The site considered here on HypA, a hydrogenase maturation factor from Aquifex aeolicus, posed a problem of mixed chemistry. Its largely helical surface set methionines and phenylalanines among glutamates, so an antibody Fv had to cover nonpolar side chains without stranding charged ones away from water or a partner.

Target sequence: MHEFSIVQSLLTLIEDYARENNAKSVTKVVVSIGVLSGVEPHLLEMAFNTFKEGTVAEKAELIMEIEKLKIKCMDCGKESEKEELNMLCPGCGSLNTQIISGQDMFLKSLELEVD

Starting Fv: VH: EVQLVQSGAEVKKPGASVKVSCKASGYDFDDDYIHWVRQAPGQGLEWIGGIIPTFELIKYRRKFQGRVTMTADTSTSTVYMELSSLRSEDTAVYYCTRTSLRSPLYPLDYWGQGTLVTVSS VL: DVQVTQSPSSLSASVGDRVTITCRSSQSLTGSGGRSYLSWYLHKPGKAPQLLIYGNSNRASGVPDRFSGSGSGTDFTLTISSLQPEDFATYYCLQTKGGPWTFGQGTKVEIK

The predicted pose of the binder on its target:
């Protein structure tokens, strides 16, 4: 139930932001979901739709943006988007690479309705 | 094997309350969204609400807000629905049913056998 | 709240006929990831309802190939390609995109 725990925490954060900004409602929630995050998008969306009722985000639209794996080669410096989910630099064949994106899930933006 | 076993039929007078139980077995109860659905004679299926015991999340259809209470006892894998201020139109078969909170998501894939509640003067 | 409306309310058909039932939603049931939050159930008197189709087009385990779901957005169809005697039942669509979850009014299928 990883996705349901994430949404519970996300909605707490959203309510805090709305209160700090005196928002009447939240109209849009945009999240980024990395391909390596372990988050299942349709489960996350169902959890959001279930938990948002009775909150300031009750009528909010959830937008899920899937973030591809990107790596930086520490040997040649090339940044690459990966179709295969491995750490191999396609330019020079090095395994000395660092993940730039695609590992995390995070809140990107909110749209608020204020007075 | 997933099983949902409900308590037996009830006959009640208007104004009374009824509490129906739903015992789950054959799986980890904490991974479920347990719903209650009813069917009055000659009518369609009506979603009443549901409970996710692990998150203490409870949702009711607005029509039932204030008259329905759903609780869970995780030690016995049992969910309860109590409906108060009964009226004749509450006469129905009441079902518990589940949605697994795992992928793939199968809404209302297992159902209890149903509990007939009759409200008569 | 999201409303769903089925048609027809009832129909009579013969064994072997192709049967279609429609479900129309007041709001799109398509999620951000492209999934449809629409399922179909079969209900016979004296028995619990049975899941037939989930995610609009996926058959539940053990459901015969003659059952199929199609459509998108607000308009959905359950098709029984060759009606069998055991298919006499009332059929319901269910939307699960918005709480409260809502069933259609039901379609009674009678075998001649």
């Amino acid at each position: 139930m990883h996705e349901f725990s994430i949404v519970q925490s996300l909605l707490t954060l959203i309510e805090d932001y709305a209160r700090e900004n005196n928002a009447k409602s939240v109209t849009k929630v945009v999240v980024s979901i990395g391909v390596l995050s372990g988050v299942e998008p349709h489960l996350l969306e169902m959890a959001f739709n279930t938990f948002k009722e009775g909150t300031v985000a009750e009528k909010a639209e959830l937008i899920m943006e899937i973030e591809k794996l990107k790596i930086k080669c520490m040997d040649c410096g090339k940044e690459s988007e990966k179709e295969e989910l491995n750490m191999l630099c396609p330019g020079c064949g090095s395994l000395n690479t660092q993940i730039i994106s695609g590992q995390d899930m995070f809140l990107k933006s909110l749209e608020l309705e204020v007075d | 094997e997933v099983q949902l076993v409900q308590s037996g039929a009830e006959v009640k007078k208007p104004g009374a309350s009824v509490k129906v139980s739903c015992k789950a077995s054959g799986y980890d109860f904490d991974d479920d969204y347990i719903h209650w659905v009813r069917q009055a004679p000659g009518q369609g299926l009506e979603w009443i609400g549901g409970i996710i015991p692990t998150f203490e999340l409870i949702k009711y259809r607005r029509k039932f807000q204030g008259r329905v209470t759903m609780t869970a006892d995780t030690s016995t894998s049992t969910v309860y629905m109590e409906l108060s201020s009964l009226r004749s139109e509450d006469t129905a078969v009441y079902y518990c049913t589940r949605t697994s909170l795992r992928s793939p998501l199968y809404p209302l894939d297992y159902w209890g056998q149903g509990t007939l509640v009759t409200v008569s003067s | 709240d999201v409303q769903v409306t089925q048609s027809p309310s009832s129909l009579s058909a013969s064994v072997g006929d192709r049967v279609t039932i429609t479900c129309r939603s007041s709001q799109s049931l398509t999620g951000s990831g492209g999934r449809s939050y629409l399922s179909w159930y079969l209900h016979k008197p004296g028995k619990a309802p049975q899941l037939l189709i989930y995610g609009n087009s996926n058959r539940a385990s053990g459901v015969p190939d003659r059952f199929s779901g199609s459509g998108s957005g607000t308009d959905f169809t359950l098709t029984i390609s060759s009606l069998q005697p055991e298919d006499f039942a009332t059929y319901y669509c269910l939307q699960t995109k918005g709480g409260p979850w809502t069933f259609g009014q039901g379609t009674k299928v009678e075998i001649k």

All structures and binding outcomes were predicted by modelling, and none was measured. Binder residues carry the prefix H: (heavy) or L: (light) and are numbered sequentially along each chain; unprefixed residues belong to HypA. Each variant was built on the best design so far, the incumbent, and compared with it.

## Variant 1

With H:L57Y, L:S32P and L:G99T, the binder was predicted to bind less avidly. H:Leu57 had rested against Phe51, L:Ser32 had hydrogen-bonded to Glu45 and Met64, and L:Gly99 had grazed Glu53. The variant could not be placed reliably, so contacts offered no explanation, although proline cannot donate a backbone hydrogen bond. The starting design was retained.

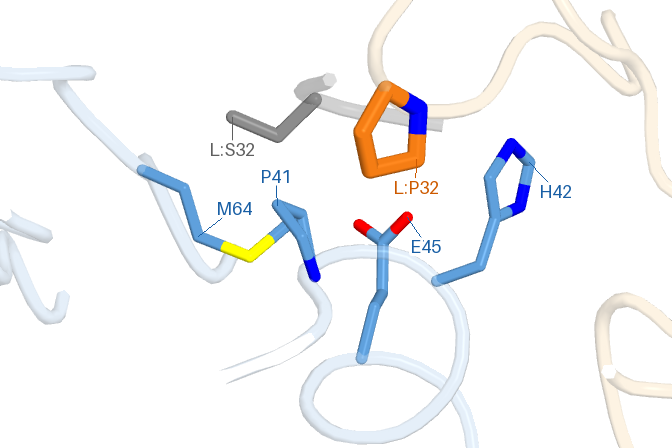
L:S32P near Pro41, His42, Glu45 and Met64, with the old binder overlaid on the new pose (old side chain gray, new orange, target residues blue). In every panel, a dashed line is a polar contact in that particular model; the text counts only contacts that most of the models share.

## Variant 2

The computed effect of L:G98L on binding was positive. Glycine had made no lasting contact, whereas leucine lay against Asn49, probably burying surface that had gone unused. This variant became the incumbent.

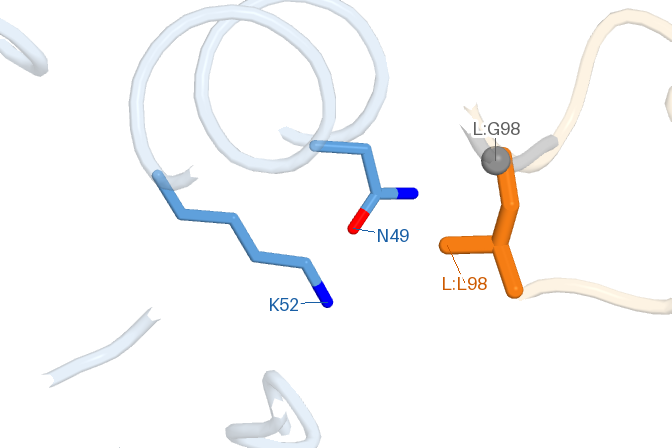
L:G98L beside Asn49 and Lys52.

## Variant 3

L:S32Y was classified as affinity-reducing in the model and discarded. Tyrosine kept the backbone bond to Glu45 and reached Pro41, but gave up serine's contact with Ile63 and its hydrogen bond to the Met64 backbone. Elsewhere, H:Phe55 left Phe4 and Phe51, so the cost may have been partly remote.

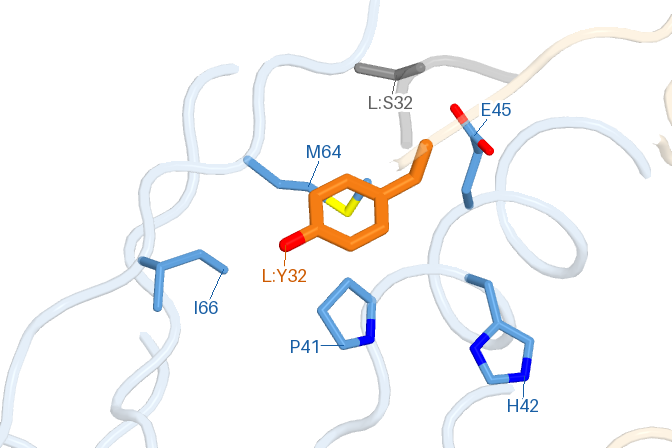
L:S32Y near Pro41, Glu45 and Met64, with the old binder overlaid.

## Variant 4

With H:P104L and L:S32Y, weaker binding was expected, and neither was kept. Unlike proline, H:Leu104 engaged Phe4, Leu43 and Met46. However, the pose shifted, the Met64 hydrogen bond disappeared and H:Phe55 again left Phe4 and Phe51, losses that apparently outweighed the added packing.

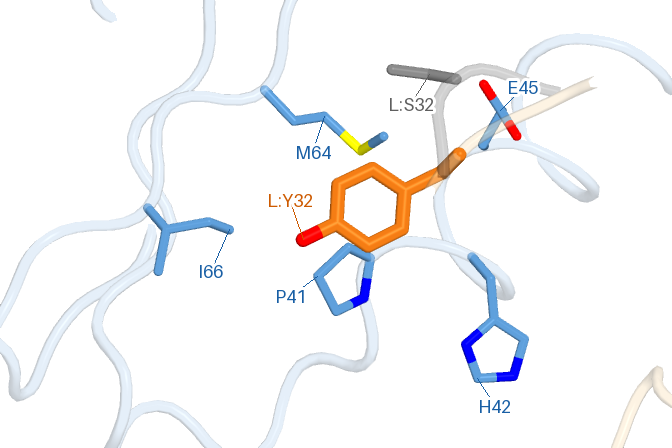
L:S32Y near Pro41, His42 and Met64, with the old binder overlaid.

## Variant 5

For H:I34L, L:R35N and L:G99S, computed binding was essentially flat, and the incumbent stood. H:Leu34 stayed out of contact, and L:Asn35 met His42 as arginine had, suggesting that this contact needed no positive charge. L:Ser99 lost glycine's backbone bond to Glu53, perhaps offset by a new bond between H:Ser103 and Glu40.

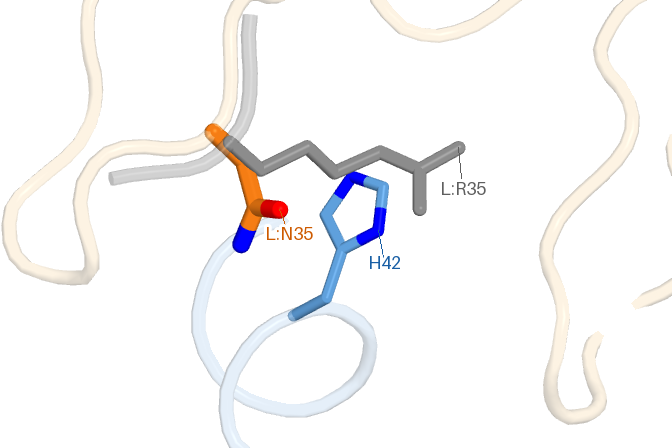
L:R35N beside His42.

## Variant 6

The combination of H:I52L, H:L101F and L:L98G was predicted to be strongly affinity-reducing and was rejected. H:Ile52 and H:Leu101 had both leaned on Phe4, and L:Leu98 on Asn49. Reversing the earlier leucine gain presumably contributed, but no trustworthy pose emerged to explain the size of the loss.

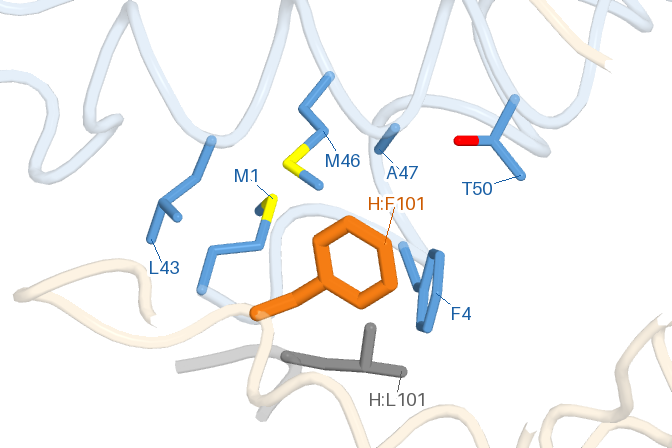
H:L101F among Met1, Phe4, Leu43 and Met46.

## Variant 7

With H:Y33F, H:F55D and L:S32Y, the binder was predicted to bind more avidly and became the incumbent. Lacking the hydroxyl, H:Phe33 added Phe4 and Phe51 to its Thr50 contact. H:Asp55 exchanged aromatic packing for a hydrogen bond to Ser5, while H:Leu57 took up Phe4 and Gln8. L:Tyr32 spread across Pro41, His42, Met64 and Ile66, its backbone bonding to His42 and Glu45. Because this tyrosine had earlier been unfavorable, its value seemed to depend on the heavy-chain context.

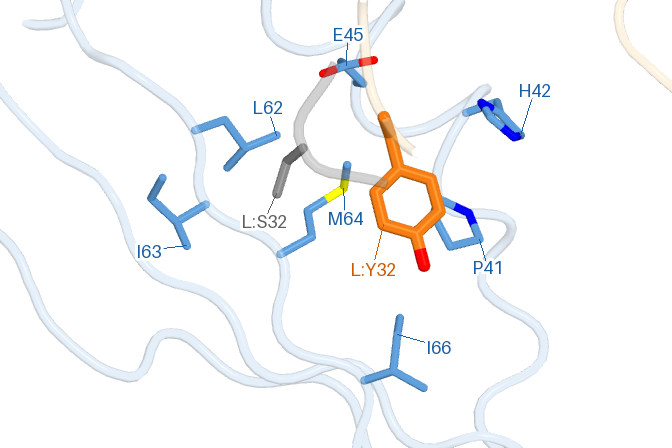
L:S32Y among Pro41, His42, Glu45, Met64 and Ile66.

## Variant 8

Together, L:Y32N and L:R35H had a negative computed effect on binding and were dropped. L:His35 preserved the His42 contact. Asparagine added a hydrogen bond to Glu45 but surrendered Pro41, His42 and Ile66, suggesting that polar bonding did not replace the ring's broad coverage.

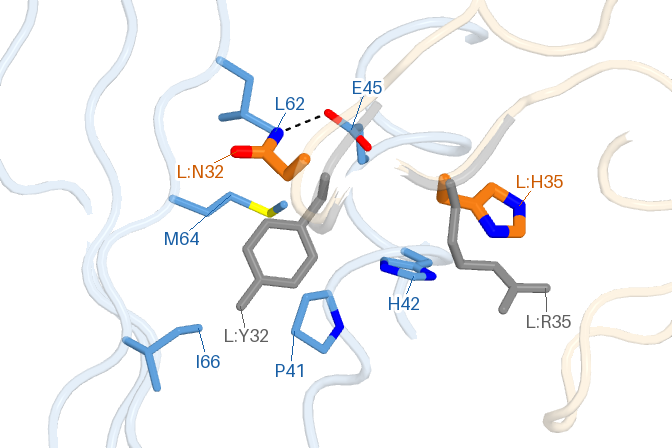
L:Y32N and L:R35H near His42, Glu45 and Met64.

## Variant 9

L:R35K with L:K97Y was modelled as affinity-enhancing, and both were carried forward. L:Lys35 touched His42 as arginine had. Where L:Lys97 had only brushed Asn49, tyrosine hydrogen-bonded to it through the backbone, and L:Pro100 reached Glu53. Better seating of this light-chain loop was a plausible cause.

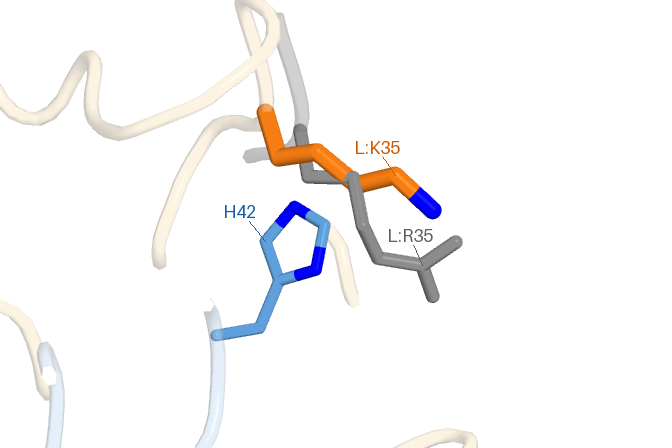
L:R35K beside His42.

## Variant 10

With H:L105W, the binder was expected to bind much as before, so leucine stayed. Tryptophan covered the same residues, Leu43 and Met46, and its larger ring apparently found little more to bury.

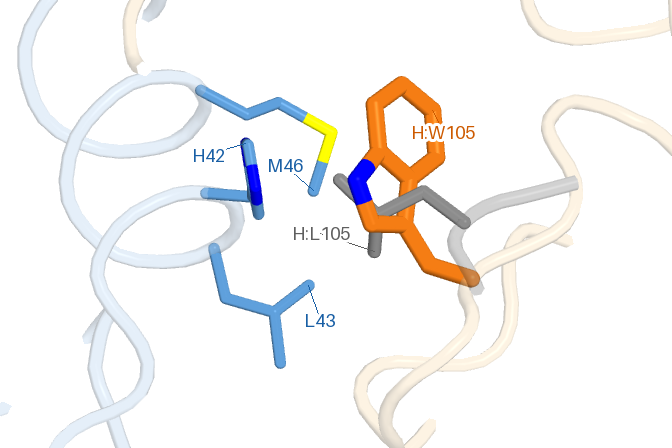
H:L105W near His42, Leu43 and Met46.

## Variant 11

The computed effect of L:Y32P on binding was sharply negative, and tyrosine was retained. Packing on Pro41, His42, Met64 and Ile66 vanished, as did the backbone bonds to His42 and Glu45, leaving a glancing contact with Glu45. Proline lacks both an aromatic ring and an amide hydrogen, which probably explained the severity.

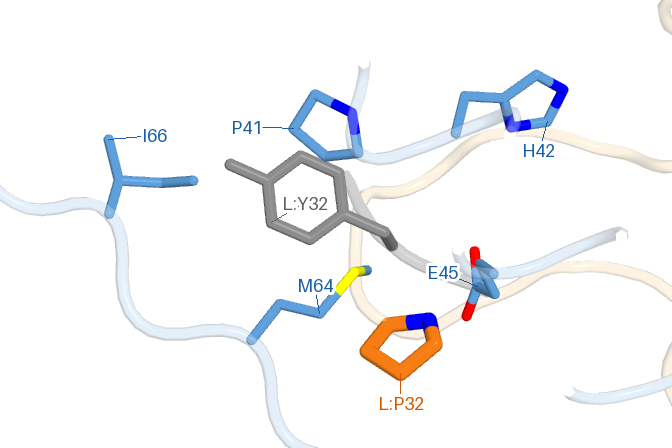
L:Y32P near Pro41, His42, Glu45, Met64 and Ile66.

## Variant 12

The reversion L:K35R was classified as affinity-neutral in the model, and lysine remained. Either side chain lay against His42. This equivalence pointed to L:K97Y as the likelier source of the gain in variant 9.

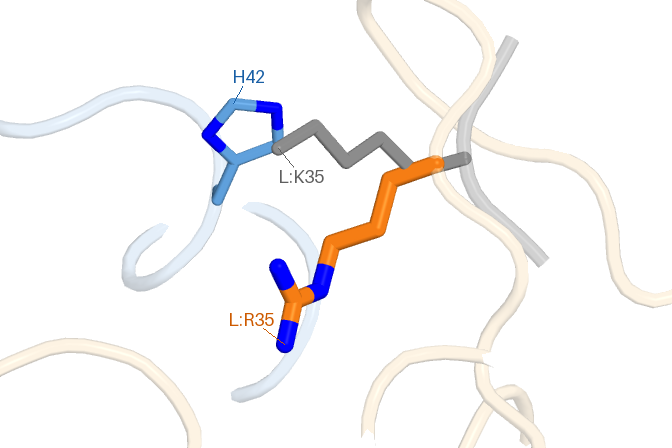
L:K35R beside His42.

## Variant 13

With H:P104L, L:G99A and L:W101R, slightly tighter binding was predicted, and all three entered the incumbent. H:Leu104, like the proline, made no persistent contact here. L:Ala99 traded a backbone bond with Asn49 for packing on Thr50 and Glu53, while L:Arg101 kept tryptophan's hydrogen bond to Thr50 but released Met46. The small gain could not be assigned to any one substitution.

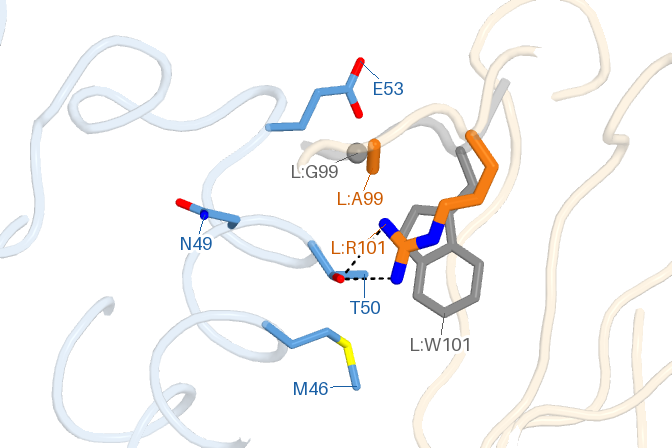
L:G99A and L:W101R near Met46, Asn49, Thr50 and Glu53.

## Variant 14

For H:Y106G, L:L98G and L:R101W, the computed outcome was negative for binding, and the incumbent held. H:Tyr106 had covered His42, Leu43 and Met46 and bonded to the Leu43 backbone; glycine did neither. L:Gly98 scarcely reached Asn49, and L:Trp101 regained Met46 without the Thr50 bond. Stripping away two packing side chains was the probable cost.

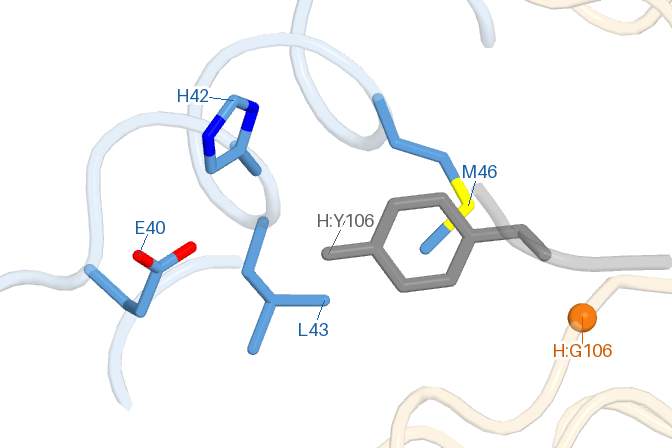
H:Y106G near Glu40, His42, Leu43 and Met46.

## Variant 15

The set H:T54I, H:T99Q and L:G33E was predicted to be affinity-neutral and was not adopted. None of the old residues had held a steady contact. H:Ile54 and H:Gln99 merely skimmed Met1 and Met46, respectively. L:Glu33 hydrogen-bonded to His42, a gain possibly cancelled as H:Arg62 lost its salt bridge to Glu58 and L:Tyr37 its bond to Glu45.

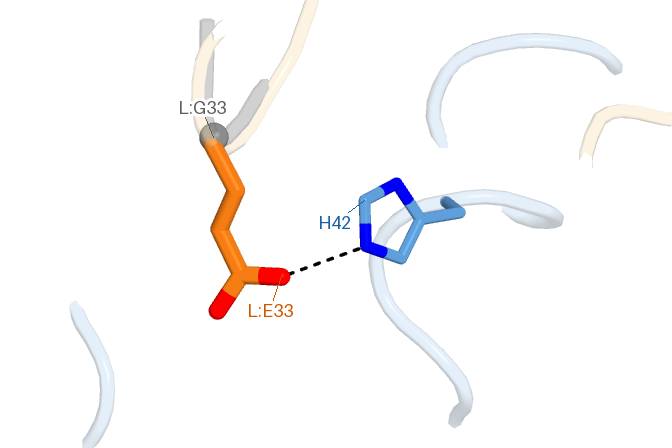
L:G33E beside His42.

## Variant 16

With H:F33S, H:K59N and L:R101H, far weaker binding was predicted, and the variant was rejected. The pose moved, and H:Ser33 touched Phe51 where phenylalanine had touched Thr50. H:Asn59 hydrogen-bonded to Thr50 and Glu53 but lacked lysine's salt bridge to Glu53 and its packing across Thr50, Phe51 and Glu53. L:His101 kept the Thr50 bond. Lost charge pairing and nonpolar bulk may both have mattered.

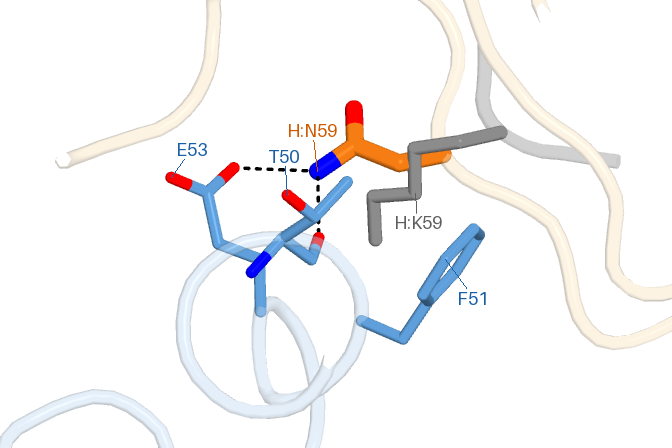
H:K59N near Thr50, Phe51 and Glu53.

## Variant 17

H:T54I with H:R102K left computed binding about level, and neither was kept. Neither position had been steadily engaged; afterwards H:Ile54 only grazed Met1 and H:Lys102 remained free, consistent with peripheral roles.

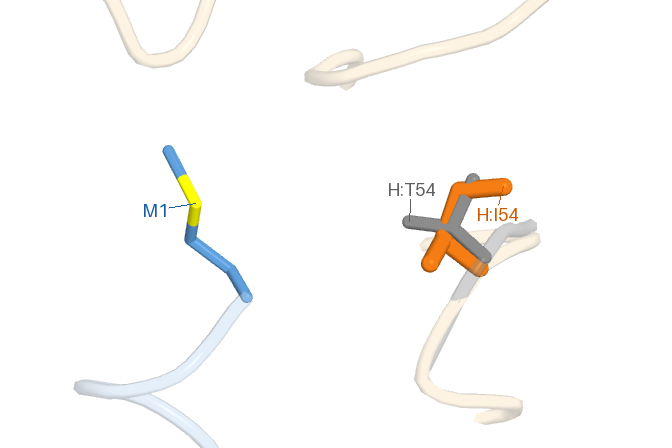
H:T54I beside Met1.

## The resulting interface

Variant 13 was the best design overall, with a confidently modelled interface and far better predicted binding than the start. It carried H:Y33F, H:F55D, H:P104L, L:S32Y, L:R35K, L:K97Y, L:G98L, L:G99A and L:W101R.

Final Fv: VH: EVQLVQSGAEVKKPGASVKVSCKASGYDFDDDFIHWVRQAPGQGLEWIGGIIPTDELIKYRRKFQGRVTMTADTSTSTVYMELSSLRSEDTAVYYCTRTSLRSLLYPLDYWGQGTLVTVSS VL: DVQVTQSPSSLSASVGDRVTITCRSSQSLTGYGGKSYLSWYLHKPGKAPQLLIYGNSNRASGVPDRFSGSGSGTDFTLTISSLQPEDFATYYCLQTYLAPRTFGQGTKVEIK

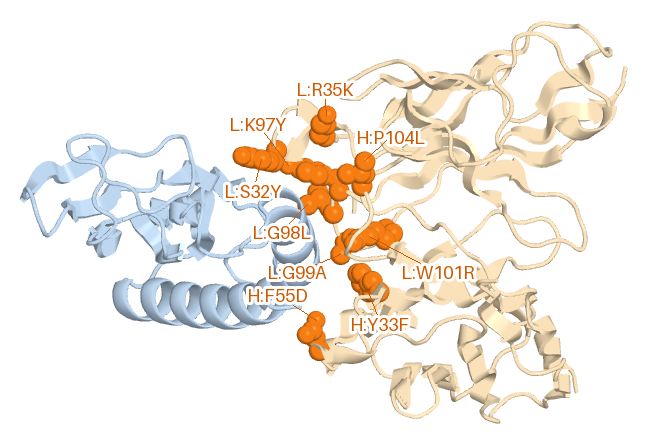
The final complex, with HypA pale blue, the binder pale orange and side chains differing from the start as orange spheres.

The predictions favored nonpolar cover for Met1, Phe4, Leu43, Met46 and Phe51, supplied by H:Ile52, H:Leu57, H:Leu101 and H:Tyr106, with H:Phe33 against Thr50. Positive side chains, H:Lys59 and H:Arg62, complemented Glu53 and Glu58. Around Asn49, leucine at L:98 was the clearest individual gain, joined by the backbone bond of L:Tyr97. Near Glu45, the models preferred a backbone able to hydrogen-bond at L:32, with tyrosine covering Pro41, His42 and Met64 when H:Phe33 and H:Asp55 accompanied it.

Lysine and arginine served about equally at L:35, and extra bulk at H:105 brought no clear benefit. The predictions disfavored proline at L:32, as well as combinations that reduced L:98 or H:106 to glycine or removed both the ring at H:33 and the charge at H:59.